Interviewer: Our target is the flagellar assembly protein FliW from Clostridium estertheticum: MELCTRYFGTINYNNQNVISFENGIPGFEDLRKFTLIDVENVDNLTCLQSLEDGNICLFMVPPATLVDNYDIDVNDKIVDELELKSQEEAELYTLLNIKDNMRETTANLRCPIIINTTTNKGLQGVLENTTYEIREKIYK

The starting design is a 63-residue minibinder: RHIRLPSFYPSSSSDDSVEDMLEKLWRQLTPEERENALKNSRRYMDEGQDDAIRKGQLLSYVN

In silico complex, binder last:
């Protein structure tokens, strides 16, 4: 299967590379199939690439690159939605809000993306009872 | 039932700061790619994330 993408040219993928976001992502609720593409020459930077719109690529980093001690508990609803059996199946990402002035770029530490790498299911949730914001500054 | 995801998963093999990572990304993007990145970020933040939180549309993590 082929897709023409804005950032990576024409990519080839198979069903094993498809990550399902059954309810999409806010702002992109109609896009439900994505793949992960590591950005070449930029360690820890990942693109959540839509397989339904080649112009839609959401840049993400692991929370541990931004803050120490980013602990979350995953409740039964998320466990069931992702069919998550253990912590080893889960990967966490934070979406970047990229700005023209890079020093103004923020990360959404309040609403991380979680992906079950065994079932290839993902969703965006929200942390309750946290001081993290949806627009946490990256530059100090 | 809850599954705890500990924050102690170490960041990878890179010595680069997140600031260096963003600079590297920006340098390798064309002007058209940069504009697309800004457009997508505005869409998901301004038209998506703010609205979803206001409407309570996201599943909650515990804590």
């Amino acid at each position: 299967m082929e897709l023409c993408t804005r950032y990576f040219g024409t990519i080839n993928y198979n069903n094993q590379n498809v990550i399902s976001f059954e309810n999409g992502i806010p702002g992109f609720e109609d896009l439900r199939k994505f793949t992960l593409i590591d950005v070449e020459n930029v360690d820890n930077l990942t693109c959540l690439q839509s397989l339904e719109d080649g112009n839609i690529c959401l840049f993400m980093v692991p929370p541990a690159t931004l803050v120490d001690n980013y602990d979350i508990d995953v409740n039964d609803k998320i466990v069931d939605e992702l069919e998550l059996k253990s912590q080893e199946e889960a990967e966490l990402y934070t979406l970047l809000n990229i700005k023209d002035n890079m020093r103004e770029t923020t990360a959404n530490l309040r609403c991380p993306i979680i992906i079950n790498t065994t079932t290839n299911k993902g969703l965006q949730g929200v942390l309750e009872n946290t001081t993290y914001e949806i627009r946490e500054k990256i530059y100090k | 039932r809850h599954i705890r995801l500990p924050s102690f998963y170490p960041s990878s093999s890179s010595d680069d700061s997140v600031e260096d990572m963003l600079e590297k990304l920006w340098r390798q993007l064309t002007p058209e790619e940069r504009e697309n990145a800004l457009k997508n970020s505005r869409r998901y933040m301004d038209e998506g994330q703010d609205d979803a939180i206001r409407k309570g549309q996201l599943l909650s993590y515990v804590n």

How does it sit?

Designer: All the structures and outcomes here are model predictions, untested by experiment. The binder's opening loop runs along target Ile72 and Val74. Its first helix lays Leu22, Leu25 and Trp26 against a surface including target Phe59, Ile98 and Met102. Its second helix passes target Tyr7, Phe28 and Arg135, ending near Val126.

Interviewer: In the first round, what does Glu19→Arg/Glu33→Asp/Asn36→Arg/Leu58→Lys do to binding strength?

Designer: Predicted binding falls sharply, and the variant cannot be placed reliably. Binder Glu19 had touched target Tyr139, while binder Glu33 and Asn36 held target Tyr7. Binder Leu58 lay against target Pro26, Cys111 and Val126, a nonpolar patch that probably suits lysine poorly, though any of the changes could be responsible.

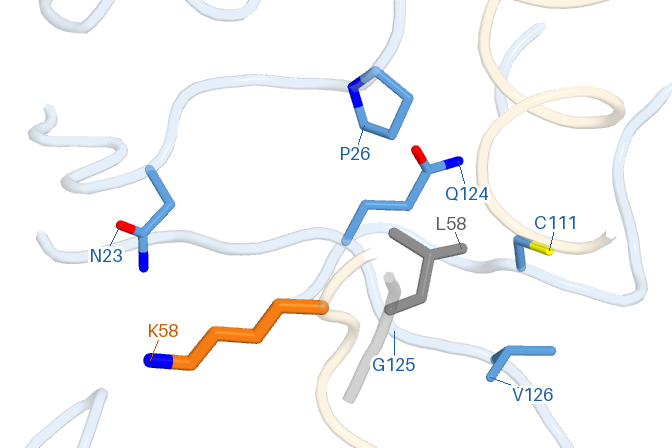
Leu58→Lys is overlaid on the earlier pose, with the old side chain gray, the new one orange, and target residues including Pro26, Cys111 and Val126 blue. These views use one predicted model apiece and draw its polar contacts as dashes; the text counts only contacts that most of the models share.

Interviewer: True or false: relative to the start, Leu5→Glu/Ser41→Lys/Arg43→His/Ile53→Val would favor binding.

Designer: False; it is predicted to disfavor binding strongly, and no dependable pose emerges. Binder Leu5 had nestled among target Ile72, Val74 and Leu92, where burying a charge is probably costly. Binder Ser41 and Arg43 had hydrogen-bonded to the target backbone, and binder Ile53 touched target Cys111 and Ile134, so several anchors change together.

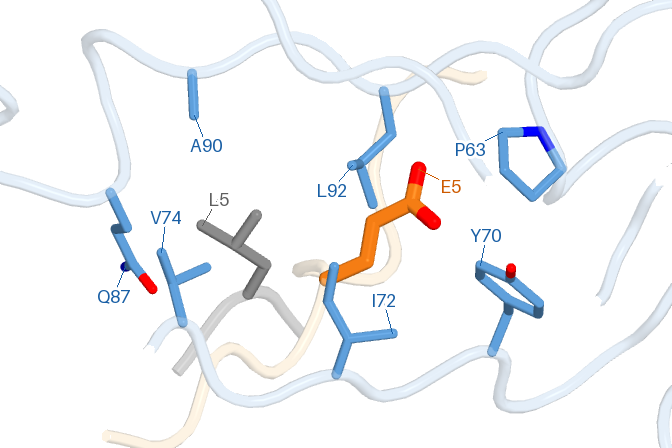
Leu5→Glu is overlaid on the earlier pose near target Ile72, Val74 and Leu92.

Interviewer: Could Arg1→Lys/Asn40→Leu weaken the interaction?

Designer: Unlikely; predicted binding stays similar. Binder Lys1 keeps some backbone bonding to target Asp76 and adds a salt bridge to Asp80. Binder Leu40 trades a hydrogen bond to target Asn55 for packing against Phe28, Ile56 and Cys57. Gains and losses may cancel.

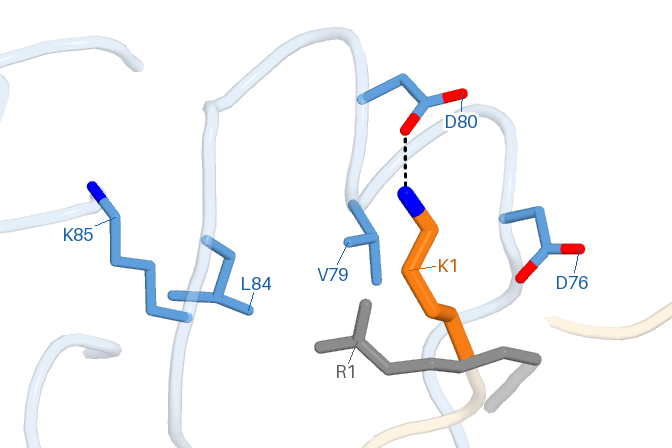
Arg1→Lys is shown with target Asp76 and Asp80.

Interviewer: Before I order Tyr9→Thr/Glu19→Val, does it hurt binding?

Designer: No, it is modelled as essentially neutral. Binder position 9 only grazes the target either way. Binder Val19 loses a backbone hydrogen bond to target Tyr139 but rests against that ring and Ile138, suggesting the charge is dispensable.

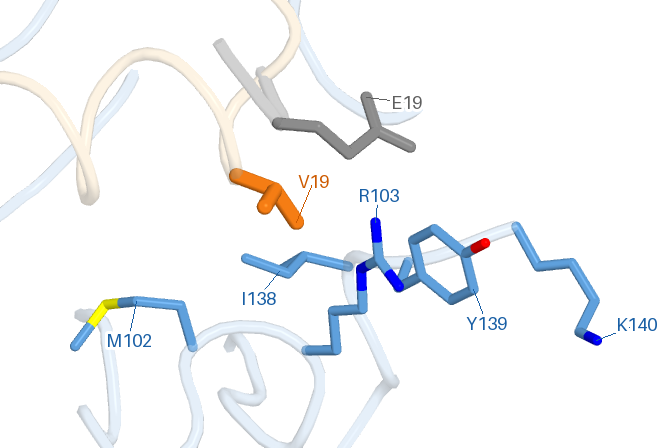
Glu19→Val appears beside target Ile138 and Tyr139.

Interviewer: How does Ile3→His/Gly48→Ala affect binding strength?

Designer: Computed binding is about the same. Binder His3 keeps the backbone pairing with target Val74 and exchanges some packing for a hydrogen bond to Asp76. Binder Ala48 merely brushes target Pro26. The start remains the best design so far.

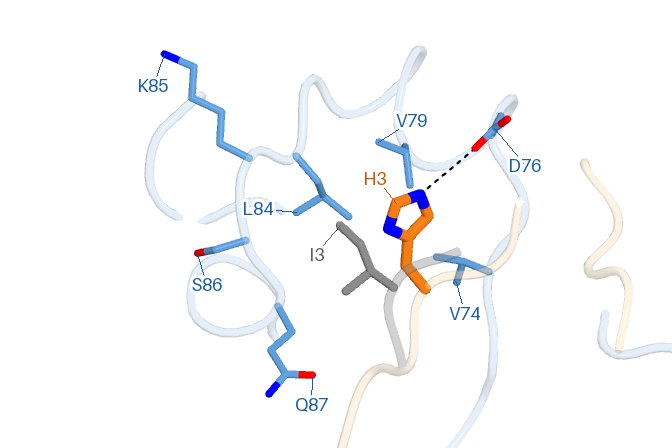
Ile3→His is shown with target Val74, Asp76 and Val79.

Interviewer: True or false: Glu33→Gln/Leu38→Ile would favor binding.

Designer: True; predicted binding improves, and both changes carry forward. Binder Gln33 keeps its hold on target Tyr7 and adds a hydrogen bond to the backbone of Arg6, plausibly because an amide can donate one where a carboxylate cannot. Binder Ile38 covers target Ile98, Lys99 and Asp100 as leucine did, while binder Ala37 gains contact with target Ile98. Neither change can take sole credit.

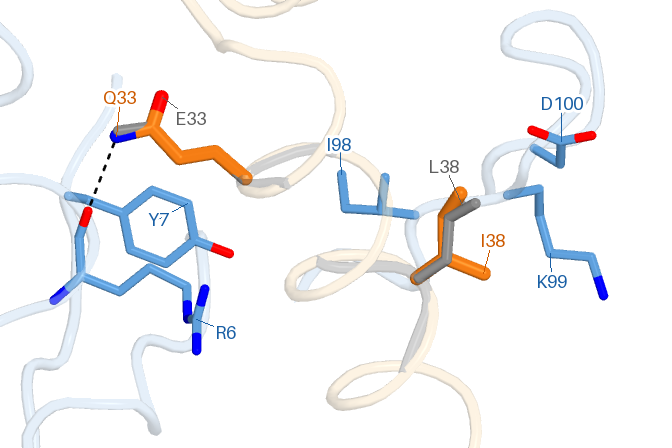
Leu38→Ile and Glu33→Gln appear with target Arg6, Tyr7, Ile98, Lys99 and Asp100.

Interviewer: Could Leu5→Tyr/Pro10→Tyr weaken that design's binding?

Designer: Unlikely; it is expected to stay similar. Binder Tyr5 still touches target Leu92 but settles against Pro62, Pro63 and Ala64, its backbone pairing moving from target Ile72 to Tyr70. Binder Tyr10 largely gives up proline's contacts with target Asn44 and Thr65. The loop seems able to rearrange around larger rings.

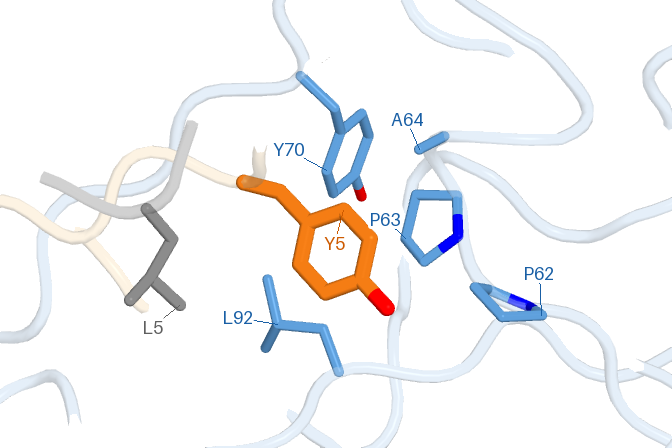
Leu5→Tyr is overlaid on the new pose near target Pro63, Tyr70 and Leu92.

Interviewer: Before Val18→Ala/Leu25→Phe/Leu58→Val/Tyr61→Arg goes on the order sheet, does binding suffer?

Designer: No, the prediction is essentially neutral. Binder Ala18 draws back from target Thr65 and Leu66, while binder Phe25 retains target Leu45 and Phe59. Binder positions 58 and 61 abandon their packing around target Val126, reaching Glu128 and Tyr132 respectively. The contacts do not explain why that costs so little.

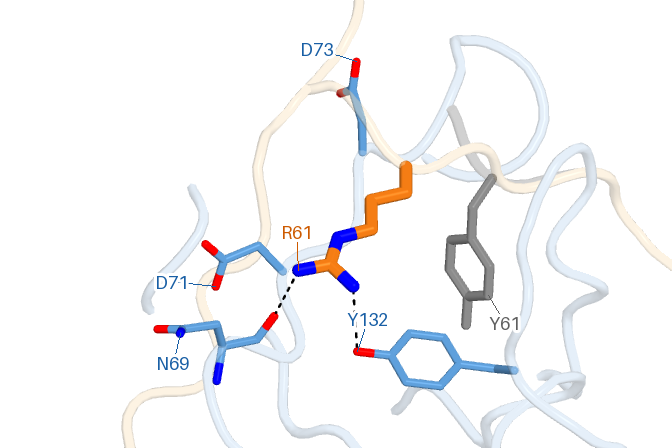
Tyr61→Arg is overlaid on the new pose near target Asp71, Asp73 and Tyr132.

Interviewer: What is the impact of Val18→Ala/Tyr44→Ala/Gln49→Ser/Gly56→Ala?

Designer: Predicted binding strength increases, making this the best design so far, with all four changes kept. Binder Tyr44 and Gln49 had both been hydrogen-bonding to target Asn108 and Gln124. Now binder Ser49 makes those bonds and touches target Ile134, while binder Ala44 leaves target Ile25 and Leu95 for Phe28. Binder Ala18 has only faint contact, and Ala56 nothing lasting. Smaller side chains may let the second helix seat better, since binder Ser41 gains a bond to the backbone of target Leu96, but no change is isolated.

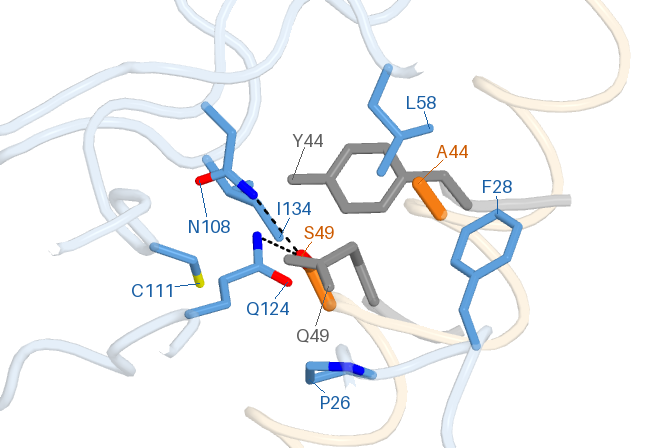
Gln49→Ser and Tyr44→Ala appear with target Phe28, Asn108, Gln124 and Ile134.

Interviewer: True or false: against that design, Leu22→Asp/Glu47→Asp would favor binding.

Designer: False; computed binding is far weaker. Binder Leu22 sat against target Met102 and Thr105, and aspartate keeps only the methionine. Binder position 47 hardly meets the target, so the likelier cause is a carboxylate placed against a largely nonpolar surface, where it sheds water with little compensation.

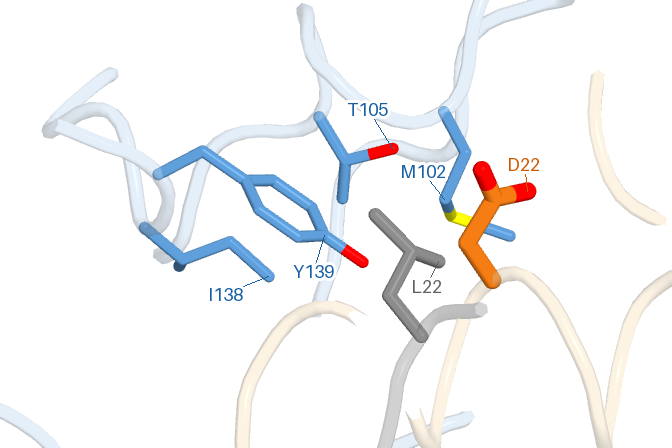
Leu22→Asp is shown with target Met102 and Thr105.

Interviewer: Could Ile3→Met/Pro6→Lys weaken the interaction?

Designer: Unlikely; modelled binding stays similar. Binder Met3 swaps target Ala90 and Leu92 for Val79, Leu84 and Ser86, and pairs with the backbone of target Val74. Binder Lys6 reaches target Asp71, where proline had no stable partner. The loop apparently finds an equivalent fit.

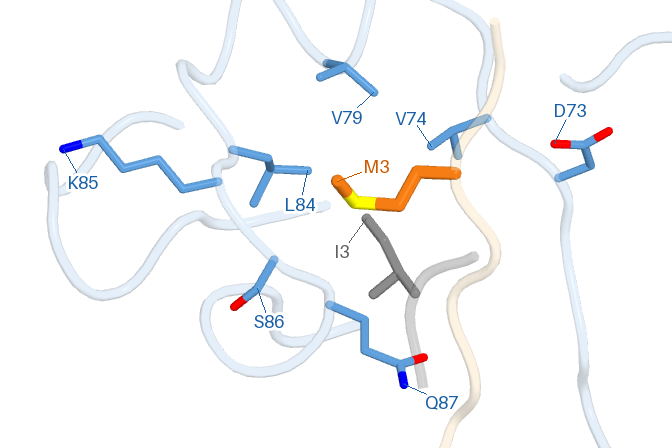
Ile3→Met is overlaid on the new pose near target Val74, Val79 and Leu84.

Interviewer: If I order Glu19→Gln/Asp50→Glu, am I hurting binding?

Designer: No, it is predicted to be about neutral. Binder Gln19 loses target Ile138 but stays on Tyr139. Binder Glu50 preserves the salt bridge to target Arg135, which seems to accept either acid.

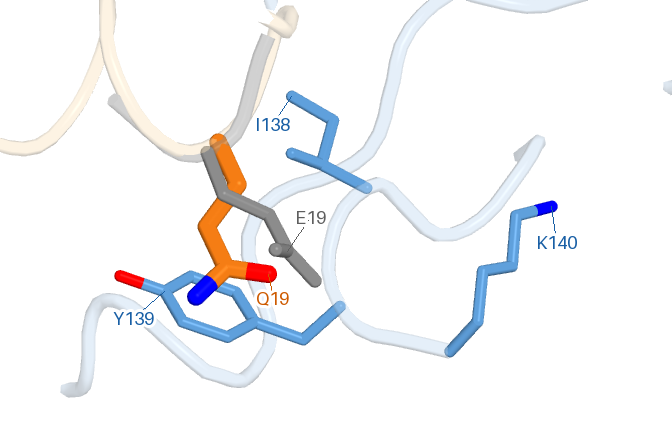
Glu19→Gln appears beside target Ile138 and Tyr139.

Interviewer: What does Ile3→Asn/Ile38→Arg/Gly48→Trp/Asp50→Trp do in this round?

Designer: Predicted binding strength decreases. Binder Asn3 replaces nonpolar packing with hydrogen bonds to target Val74 and Asp76. Binder Arg38 adds a salt bridge to target Asp100, and binder Trp48 reaches target Pro26, Cys111 and Val126. However, binder Trp50 forfeits the bridge to target Arg135, and binder Ser49 loses its bonds to target Asn108 and Gln124. Those losses may outweigh the new contacts.

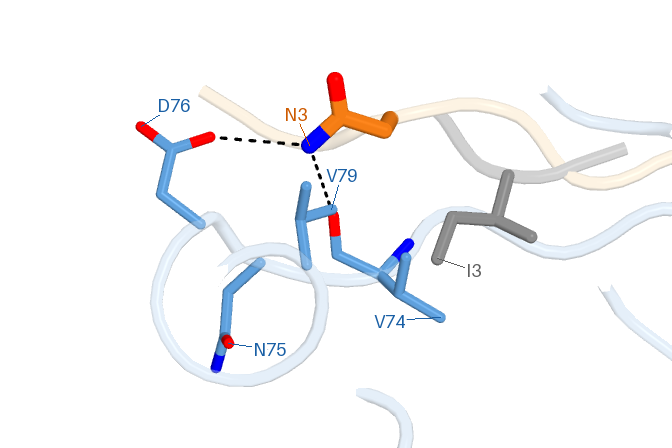
Ile3→Asn is overlaid on the new pose near target Val74 and Asp76.

Interviewer: True or false: Ala37→His/Ile38→Asp would favor binding.

Designer: False; it is expected to weaken binding. Binder His37 gains target Phe59 and a bond to the backbone of Ile98, but binder Asp38 lets go of target Ile98, Lys99 and Asp100. A short acid probably packs poorly there and may be repelled by target Asp100, though the histidine could also contribute.

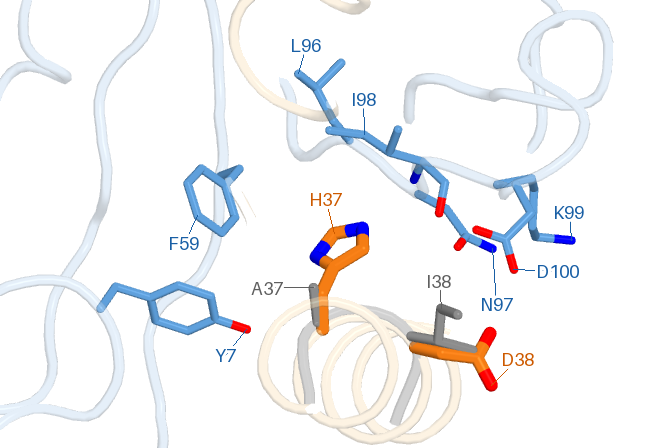
Ala37→His and Ile38→Asp appear with target Tyr7, Phe59, Ile98 and Asp100.

Interviewer: Could Asn40→Leu/Ser41→Ile/Ser49→Thr/Asp50→Tyr weaken the interaction?

Designer: Yes, the predicted loss is large. Binder Ile41 lacks the hydroxyl that suited the backbone of target Leu96 and Ile98, and those hydrogen bonds disappear. Binder Thr49 loses its bond to target Gln124, and binder Tyr50 the bridge to target Arg135. Binder Leu40 drops its bond to target Asn55, but was tolerated in an earlier round, so I suspect the others more.

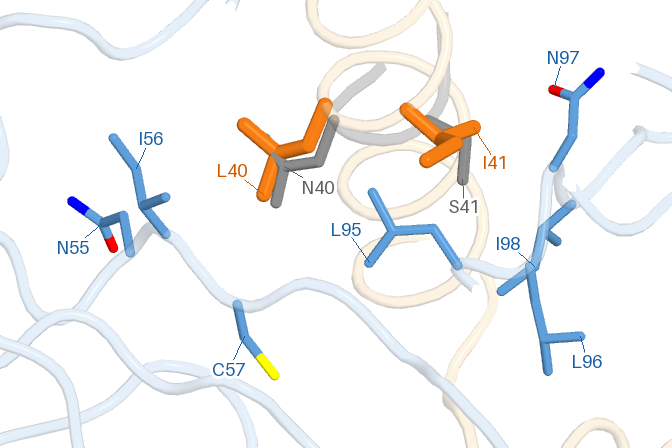
Ser41→Ile and Asn40→Leu appear with target Asn55, Ile56, Leu96 and Ile98.

Interviewer: Before I order Gln33→Glu/Gly48→Trp, does it hurt?

Designer: Yes, computed binding suffers badly. Restoring binder Glu33 removes the bond to target Arg6. Where glycine only skimmed the surface, binder Trp48 presses on target Pro26, Cys111 and Val126 and bonds to Gln124. Yet binder Ser49 loses its bond to target Asn108, as in the other Trp48 variant, so the bulky ring may disturb its neighbor.

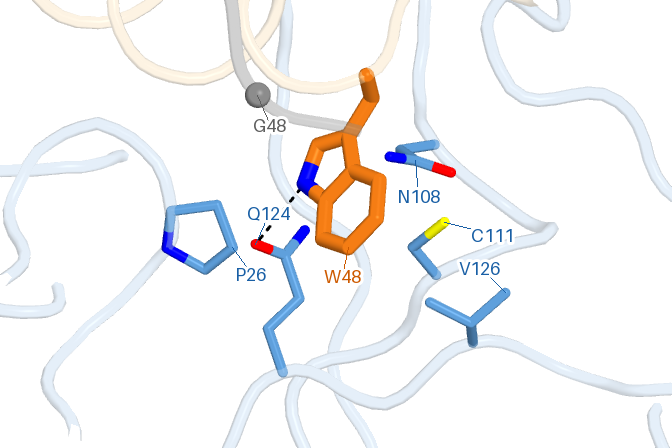
Gly48→Trp is overlaid on the new pose near target Pro26, Asn108 and Gln124.

Interviewer: How does Leu5→Ile/Met21→Phe/Trp26→Phe/Ser41→Tyr affect binding strength?

Designer: It drops steeply in the prediction, and the pose shifts. Binder Ile5 still touches target Leu92, binder Phe21 trades target Val42 for Leu66, and binder Phe26 retains target Ile98 and Met102. Binder Tyr41 loses serine's bonds to the target backbone. Every larger residue tried at 41 accompanies a large predicted loss, suggesting limited room, although always alongside other changes.

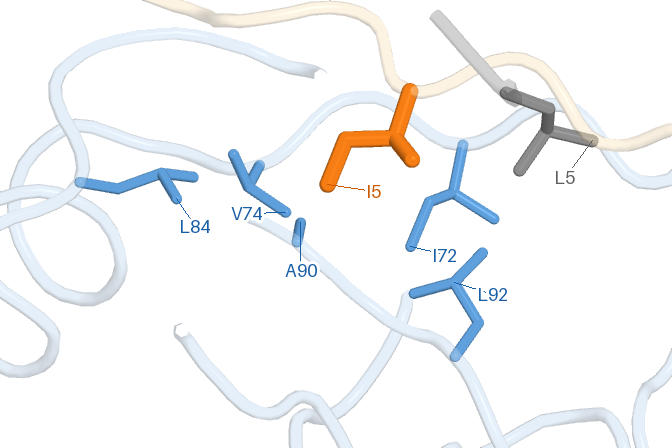
Leu5→Ile is overlaid on the new pose near target Val74, Ala90 and Leu92.

Interviewer: True or false: Glu19→Gln/Lys24→Arg would favor binding.

Designer: False; predicted binding is essentially unaffected. Binder Gln19 again keeps target Tyr139 while losing Ile138. Binder Arg24 leans on target Val42 as lysine did, probably because both offer a long aliphatic stem.

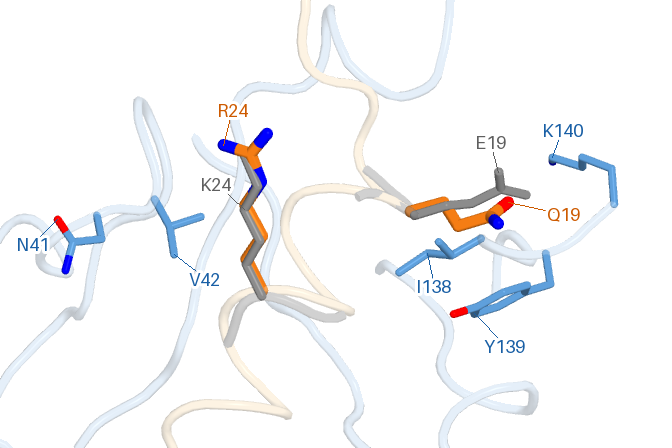
Glu19→Gln and Lys24→Arg appear with target Val42, Ile138 and Tyr139.

Interviewer: Which design comes out best overall?

Designer: The one carrying Val18→Ala/Glu33→Gln/Leu38→Ile/Tyr44→Ala/Gln49→Ser/Gly56→Ala. It is predicted to bind far better than the start, with a confidently modelled interface. Its sequence is: RHIRLPSFYPSSSSDDSAEDMLEKLWRQLTPEQRENAIKNSRRAMDEGSDDAIRKAQLLSYVN

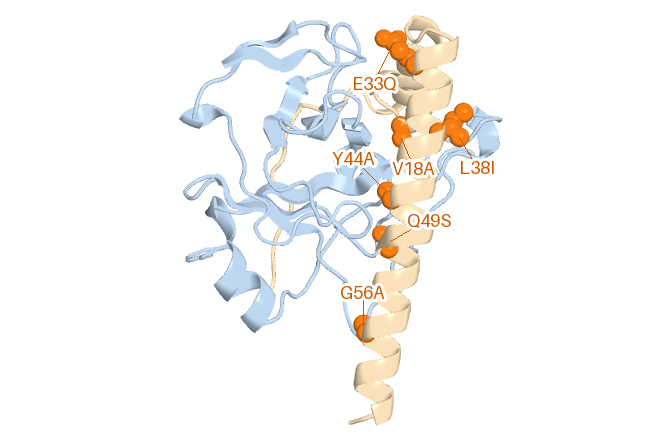
The whole final complex shows the target in pale blue and the binder in pale orange, with side chains that differ from the start as orange spheres.

Interviewer: So what does FliW want from a binder?

Designer: The predictions favor a hydrophobic face on the binder's first helix, with Met21, Leu22, Leu25 and Trp26 covering target Val42, Phe59, Ile98 and Met102. On the second helix, they favor the amides of binder Gln33 and Asn36 beside target Arg6 and Tyr7, binder Ile38 against target Ile98, and binder Met45 and Ile53 against target Ile134.

They also favor small residues between these anchors: binder Ser41 bonding to the target backbone, binder Ala44 on target Phe28, and binder Ser49 bonding to target Asn108 and Gln124. An acid at binder position 50 pairs with target Arg135. Binder position 19 and the far end of the chain appear forgiving, as does the opening loop, given a hydrophobic or aromatic residue at 5.

Because the changes came in groups, the cautions are inferences. The predictions favor avoiding acids at binder positions 5, 22 and 38, bulk at 41 and 48, and aromatic rings in place of the acid at 50.